Mutating a minibinder against a DUF192 domain-containing protein

The target is a DUF192 domain-containing protein from Cyanophyceae.

Target sequence: MLLAASVGCTNPQTIAPTPTDTSPGSDNPALSSPPHNSLELEADDTPTEPDDTASNATTNLGQQLPITAKTTLGGKEIFLEVAATPAQQALGLMYRDALPDDRGMVFPMNPPRPVRFWMMNVPVALDMVFVYQGQIQYIAAEVPPCIADPCPTYGPDNQLIDHVIELRAGRAAELGLQVGDAVEILPID

Starting binder sequence: GLFDFDYFAEVEVDGQPVLVGVREDDVMLLDPNGVPVSKELVEKLMEKYKDNPKVQEVLRKALEILQ

Structure prediction before any mutation:
């Protein structure tokens, strides 16, 4: 699963270290996470403020998607921004502040397929929950920001995935999520 | 987010790192403000990065699609 997944691309940046897994998850925590010795150079920008029109370019970074889905994880209701288009899925949580405890972003895969996720330009750590047919297949927990090229990728090998849910780092453990747990993602209006 | 590019390069736009991604017949600009990719922007970046062959290759592929 390595850096080879980004084959043929040019990088103007420095050489990246190898990926490692440091998640405290229950099933596959240590296999695919990068190291946690990040520099913490620019963890995040200022919070978004609706009445700060004078500096909107720096306070409104990243995409904000409609919250049109929800799920119950570990007995808690989680409201989900839905990244439906290829561009929305590629941008994901790039440039975004940490998600609140009751929020996430869901990435539907239509059709289901093996997928790789990464942390390019994501300033905060995340938990990534990979789902197929209503069951958690893999959890990449406490995945750190990518600090050097090439960015590691995360996900189970050769496994069909129909949804990925990204949560604040540490949230999967707080919710007690494990591989095999049931997940139902429901629309809301 | 999802990693699904055949070619990609990180460039600087207005002091921010921005990803130009190319997949088949699609070009994506992944920037903090959601600015759409355009032929004009790619051409400006090609001039700015004229001394970087790896970035030039990605931008050239992007320009072919945008034309």
């Amino acid at each position: 699963m390595l850096l080879a997944a980004s084959v043929g691309c040019t990088n103007p940046q420095t050489i990246a270290p190898t990926p490692t897994d440091t998640s405290p998850g229950s099933d596959n925590p240590a296999l695919s996470s990068p190291p946690h010795n990040s520099l913490e150079l620019e963890a995040d920008d200022t919070p978004t403020e609706p009445d700060d029109t004078a500096s909107n370019a720096t306070t409104n970074l990243g995409q904000q998607l409609p919250i049109t889905a929800k799920t119950t994880l570990g007995g808690k209701e989680i409201f989900l921004e839905v990244a439906a288009t290829p561009a929305q899925q590629a941008l994901g949580l790039m440039y975004r502040d940490a998600l609140p405890d009751d929020r996430g972003m869901v990435f539907p895969m239509n059709p289901p397929r093996p997928v790789r996720f990464w942390m390019m330009n994501v300033p905060v750590a995340l938990d990534m929950v990979f789902v197929y047919q209503g069951q958690i297949q893999y959890i990449a927990a406490e995945v750190p920001p990518c600090i050097a090229d090439p960015c590691p990728t995360y996900g189970p090998d050769n496994q069909l995935i129909d949804h990925v849910i990204e949560l604040r780092a540490g949230r999967a453990a707080e919710l007690g999520l494990q591989v095999g747990d049931a997940v139902e993602i429901l629309p809301i209006d | 987010g999802l990693f699904d590019f055949d070619y990609f390069a990180e460039v600087e736009v207005d002091g921010q790192p921005v990803l130009v991604g190319v997949r088949e017949d699609d070009v994506m600009l992944l920037d903090p403000n959601g600015v759409p990719v355009s032929k004009e922007l790619v051409e400006k970046l090609m001039e700015k990065y004229k001394d970087n062959p790896k970035v030039q290759e990605v931008l050239r592929k992007a320009l072919e699609i945008l034309q």

All structures and binding effects described here are computed predictions rather than measurements.

1. True or false: G1Y/L2D/P32N would outperform the starting binder. Prediction: false, it would fall far short. Originally, binder Gly1 shares a backbone hydrogen bond with target Trp118, Leu2 rests against target Gln89, Val115 and Phe117, and Pro32 meets target Leu61 and Tyr95. The candidate cannot be placed reliably. Putting aspartate among nonpolar groups may be costly, but no mutation is isolated.

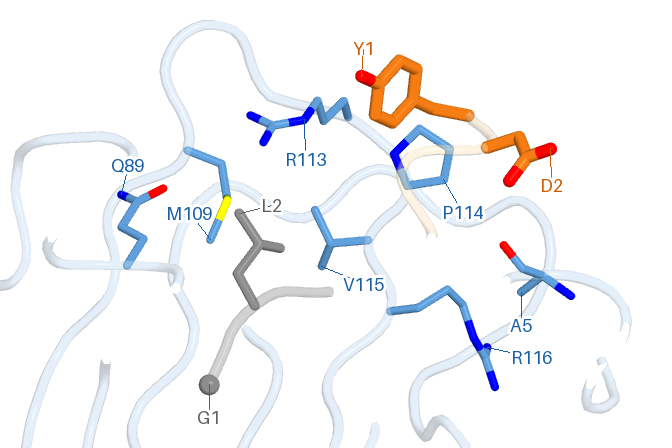
L2D and G1Y near target Gln89, Met109 and Val115, with old side chains gray, new ones orange and target residues blue. Throughout, dashed lines are the polar contacts of just the one model drawn; the text goes by what most predictions agree on, which may be fewer bonds.

2. Does K54G compromise binding relative to the parent sequence? Prediction: yes, it does. Binder position 54, in the second helix, has no lasting target contact before or after, yet the binder shifts. Glycine's flexibility may destabilize the helix.

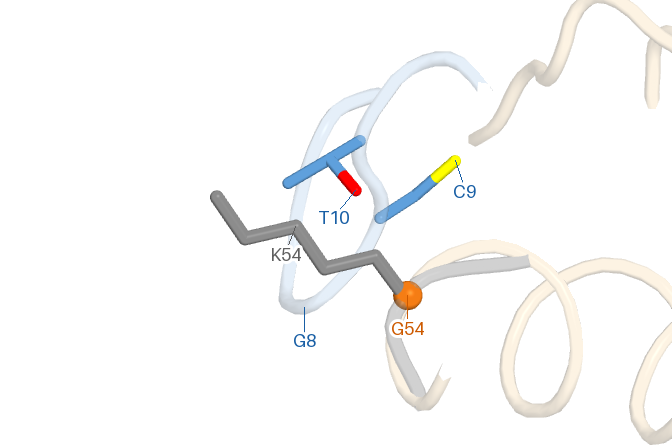
K54G, with target Gly8, Cys9 and Thr10.

3. Is it true that F8Y/L30A/D31S binds more poorly than the parent sequence? Prediction: no, it binds more strongly. Binder Tyr8 keeps phenylalanine's contact with target Trp118 and adds Met120. Binder Ala30 meets target Ala87, giving up leucine's packing with Ala90, Leu91 and Met94 and a backbone hydrogen bond to Tyr95. Binder position 31 only grazes the target either way. The pose shifts, and the credit cannot be divided. All three mutations enter the parent sequence.

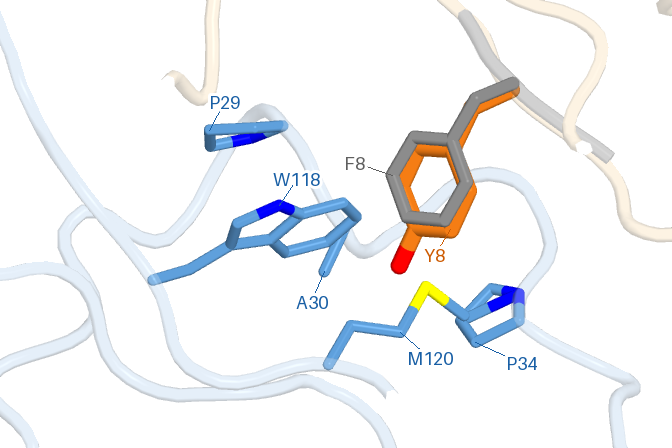
F8Y beside target Trp118 and Met120.

4. Does V55A leave affinity intact? Prediction: no, affinity drops sharply. Binder Val55 has no steady target partner, yet the candidate finds no dependable binding position. Valine may support the fold from its place in the second helix.

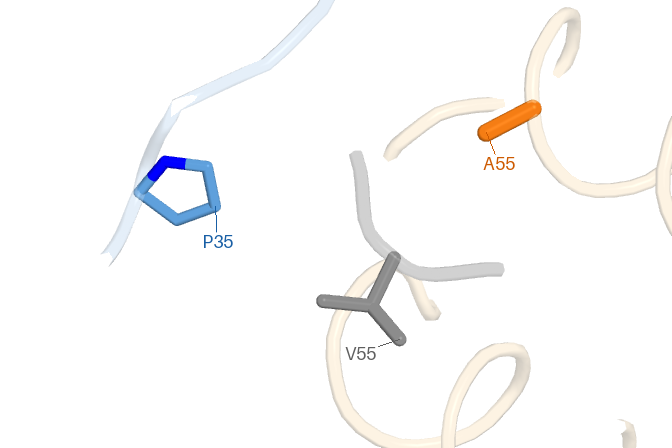
V55A, with target Pro35.

5. Any binding penalty from P17R/R23H/P32D? Prediction: yes, a large one. In the parent sequence, Pro17 lies against target Tyr95 and Pro32 against target Leu61, Gly62 and Leu91, while Arg23 has no regular partner. The new arrangement is uncertain. Replacing both prolines with charged residues could cost rigidity and nonpolar contact.

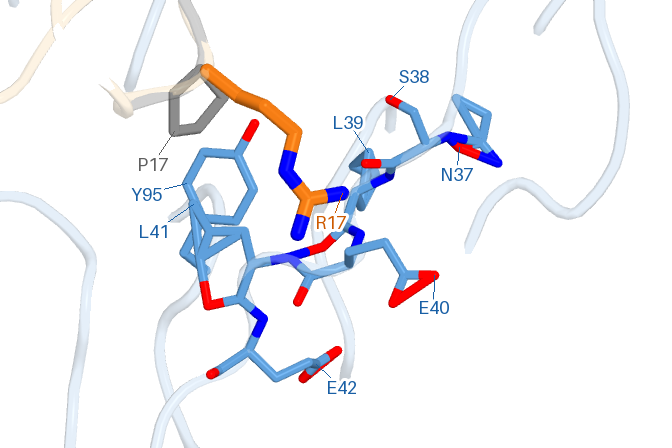
P17R near target Tyr95 and Asn37 through Glu42.

6. True or false: Y8F would outperform the parent sequence. Prediction: false, it would underperform. Either ring on the binder's first strand touches target Trp118 and Met120, although the pose shifts. This reversal suggests that tyrosine's hydroxyl helps, but these contacts do not show how.

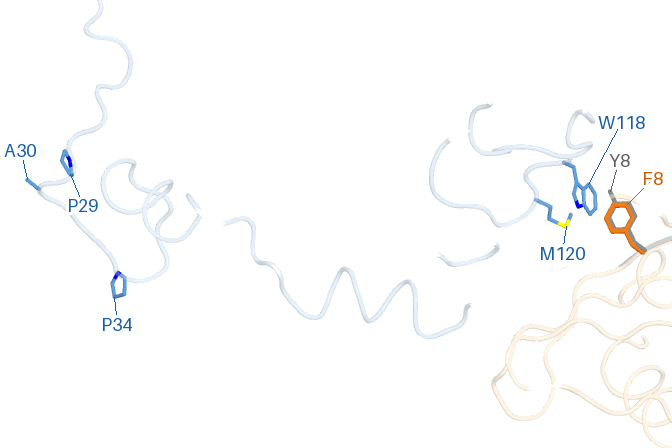
Y8F beside target Trp118 and Met120.

7. Does F3Q/L19Y/K54Q compromise binding? Prediction: yes, severely. Binder Phe3 normally packs against target Trp118 and Thr153 and pairs its backbone with Arg116. Binder Leu19 only brushes the target, and Lys54 has no stable contact. No reliable complex emerges; losing the Phe3 ring is a plausible but unisolated cause.

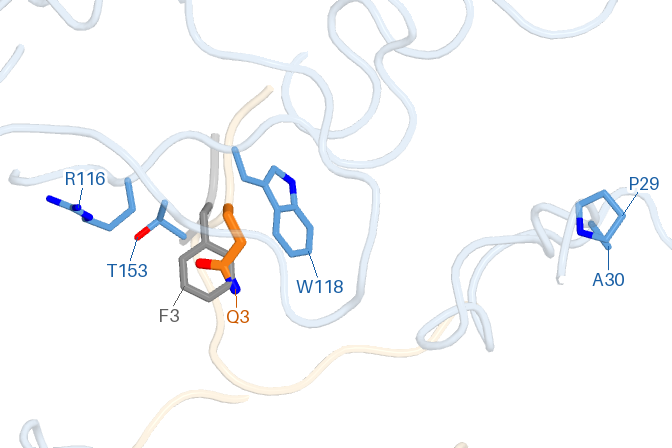
F3Q near target Arg116, Trp118 and Thr153.

8. Is it true that D6E binds more poorly than the parent sequence? Prediction: yes, it does. Binder Asp6 has no persistent contact, and the longer glutamate merely skims target Asn11 and Pro12. The binder moves and its Phe5 gains contact with target Trp118, so the contacts leave the loss unexplained.

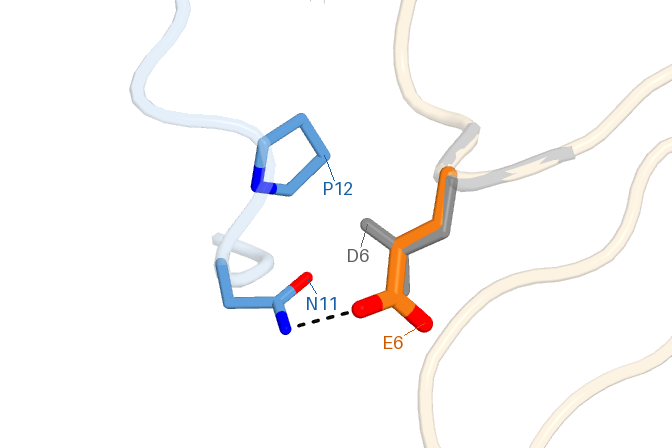
D6E, with target Asn11 and Pro12.

9. Does L2S leave affinity intact? Prediction: no, it falls steeply. Binder Leu2 nestles among target Gln89, Met109, Val115 and Phe117. Serine keeps the backbone hydrogen bond to Gln89 and adds another, but loses Met109 and Val115, while binder Tyr8 leaves target Met120. The polar bond apparently cannot replace the hydrophobic packing.

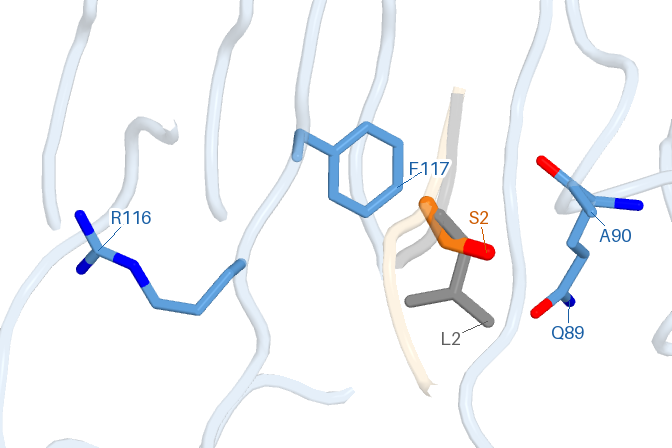
L2S beside target Gln89 and Phe117.

10. Any binding penalty from L2E/Y7R/G15A? Prediction: yes, a heavy one. Binder Glu2 forms a salt bridge with target Arg113 but lacks leucine's contacts with Met109 and Val115, and binder Asp4 loses its own bridge to that arginine. Binder positions 7 and 15 still lack steady contacts, making Glu2 the likeliest cause.

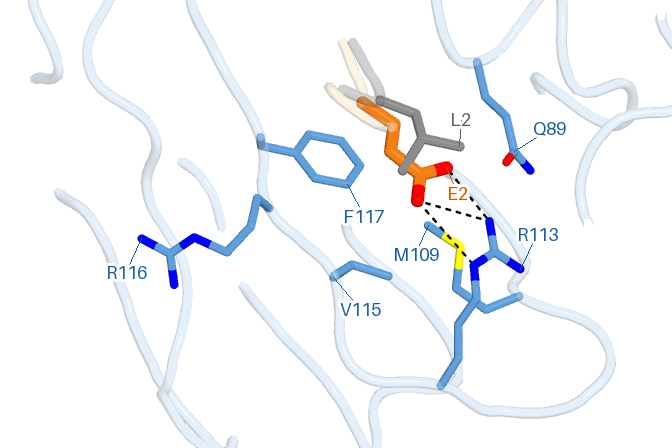
L2E among target Gln89, Arg113 and Phe117.

11. True or false: F3A/D6L/Y7W would bind better than the parent sequence. Prediction: false, it would bind far more weakly. Alanine removes the binder ring that lies against target Trp118 and Thr153, whereas binder Asp6 and Tyr7 have no firm contacts to lose. The candidate's placement is unresolved. Suspicion again falls on Phe3, though it is not changed alone.

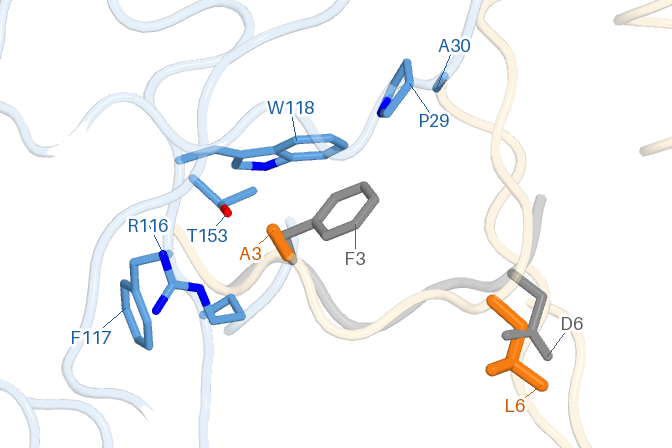
F3A and D6L, with target Arg116, Trp118 and Thr153.

12. Does L2F compromise binding relative to the parent sequence? Prediction: yes, greatly. Binder Phe2 retains all of leucine's partners and also reaches target Arg113, so lost contacts are not the explanation. The bulky, flat ring may suit this site less well than a branched aliphatic side chain.

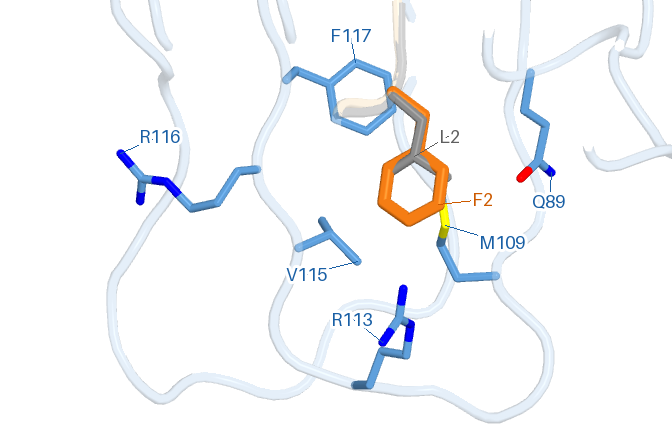
L2F among target Met109, Arg113, Val115 and Phe117.

13. Is it true that D4Q weakens binding? Prediction: yes, by a wide margin. Binder Asp4 forms a salt bridge with target Arg113. Neutral glutamine instead hydrogen-bonds to the backbone of target Pro86 as the binder shifts, which suggests that the charge pair is worth more than its replacement.

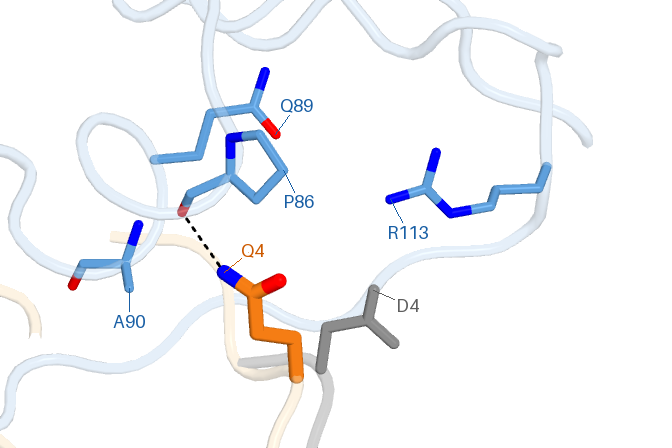
D4Q near target Pro86 and Arg113.

14. Does L2I/Y8H/A30F leave affinity intact? Prediction: yes, it is about the same. Binder Ile2 keeps leucine's partners except target Val115, and His8 trades target Met120 for a hydrogen bond to Asp149. Binder Phe30 leaves target Ala87 for the target's Leu2, Ala90, Leu91 and Met94, with a backbone hydrogen bond to Tyr95. These gains may offset losses elsewhere, including binder Asp4's salt bridge. The parent sequence stays unchanged.

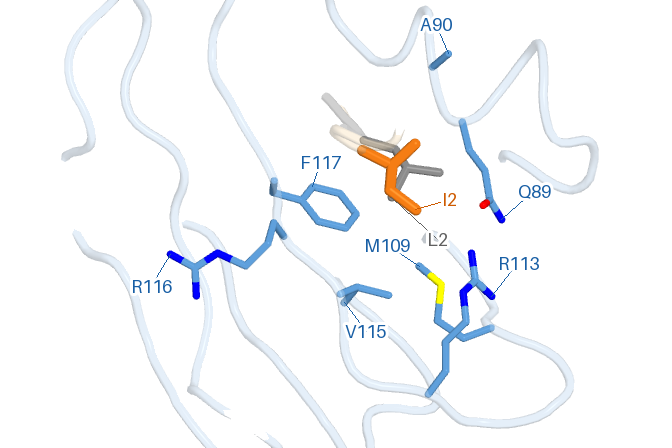
L2I among target Gln89, Met109, Val115 and Phe117.

15. Any binding penalty from M28I? Prediction: none; it brings a gain. On the binder's third strand, isoleucine keeps methionine's contacts with target Pro86 and Ala87 but releases Ala90. Binder Ala30 now meets target Ala90 and Leu91, and binder Phe5 reaches target Trp118. The shorter, strand-favoring side chain may let its neighbors settle closer. M28I joins the parent sequence.

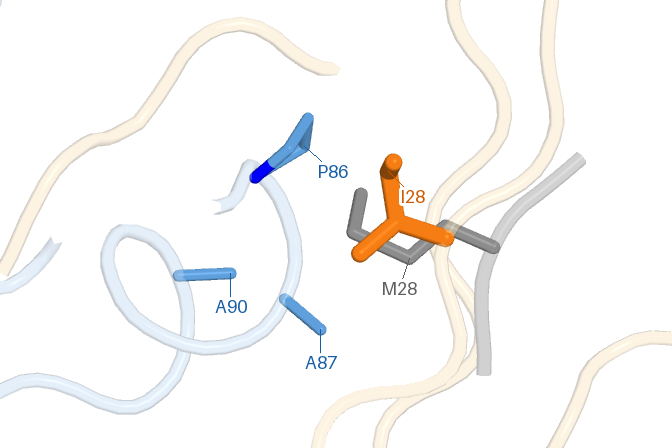
M28I beside target Pro86, Ala87 and Ala90.

16. True or false: A9L/R23H/I28A would outperform the parent sequence. Prediction: false, it would do much worse. Binder Ala9 has no steady contact, Arg23 sits near the like-charged target Arg113, and Ile28 covers target Pro86 and Ala87. No trustworthy pose results. Trimming Ile28 or crowding the fold at position 9 might outweigh any relief of repulsion.

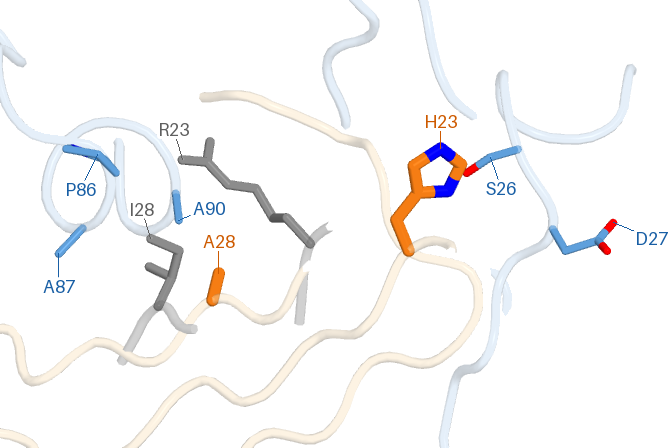
I28A and R23H, with target Pro86, Ala87 and Ala90.

17. Does L2P/Y8R/V55K compromise binding? Prediction: yes, badly. Binder Pro2, lacking an amide hydrogen, loses the backbone bond to target Gln89, and gains Phe107 while dropping Met109 and Val115. Binder Arg8 touches target Trp118 and Met120 but lacks the hydrogen bond that Tyr8 now makes to target Asp149. Binder Lys55 has no steady contact but could disturb the fold. Any of the three may contribute.

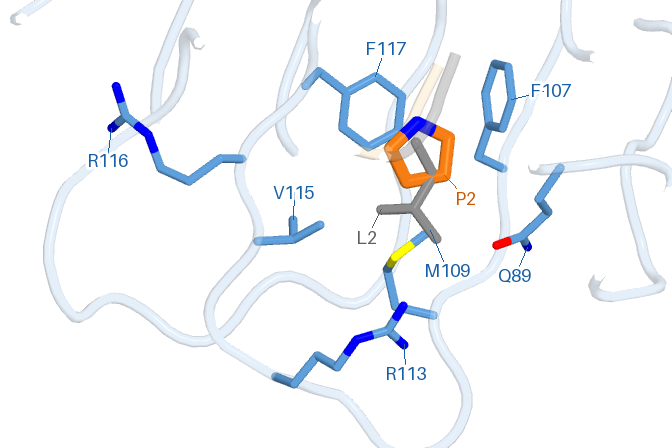
L2P near target Gln89, Phe107 and Phe117.

The best design is candidate 15, which carries F8Y/M28I/L30A/D31S and is predicted to bind far better than the start, with a confidently modelled interface.

Final sequence: GLFDFDYYAEVEVDGQPVLVGVREDDVILASPNGVPVSKELVEKLMEKYKDNPKVQEVLRKALEILQ

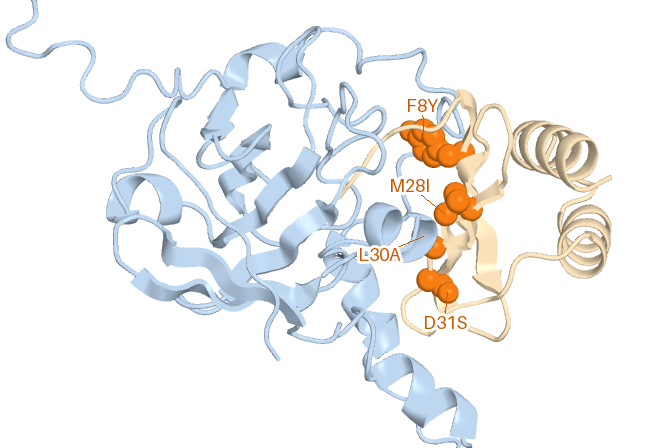
The final complex, with the target pale blue, the binder pale orange and side chains that differ from the start as orange spheres.

What does this target want from a binder? The predictions favor an opening loop whose first three residues make backbone hydrogen bonds with target Trp118, Gln89 and Arg116. Binder position 2 prefers leucine against target Met109, Val115 and Phe117, with isoleucine tolerated in one combination. Binder Phe3, Phe5 and Tyr8 gather around target Trp118, with tyrosine preferred to phenylalanine at position 8, while binder Asp4 supplies a negative charge for target Arg113. Against the target helix spanning Pro86 to Leu91, the best model places compact nonpolar residues, Ile28 and Ala30, although only Ile28 is tested alone. It also keeps binder Pro17 and Pro32 against target Tyr95.

The predictions disfavor serine or phenylalanine at binder position 2, glutamine at 4 and glutamate at 6. Combinations that put a charge or proline at position 2, or remove Phe3 or Pro32, also fare poorly. Binder Lys54 and Val55 are best retained despite their lack of steady target contact, perhaps because the interface depends on the fold behind it.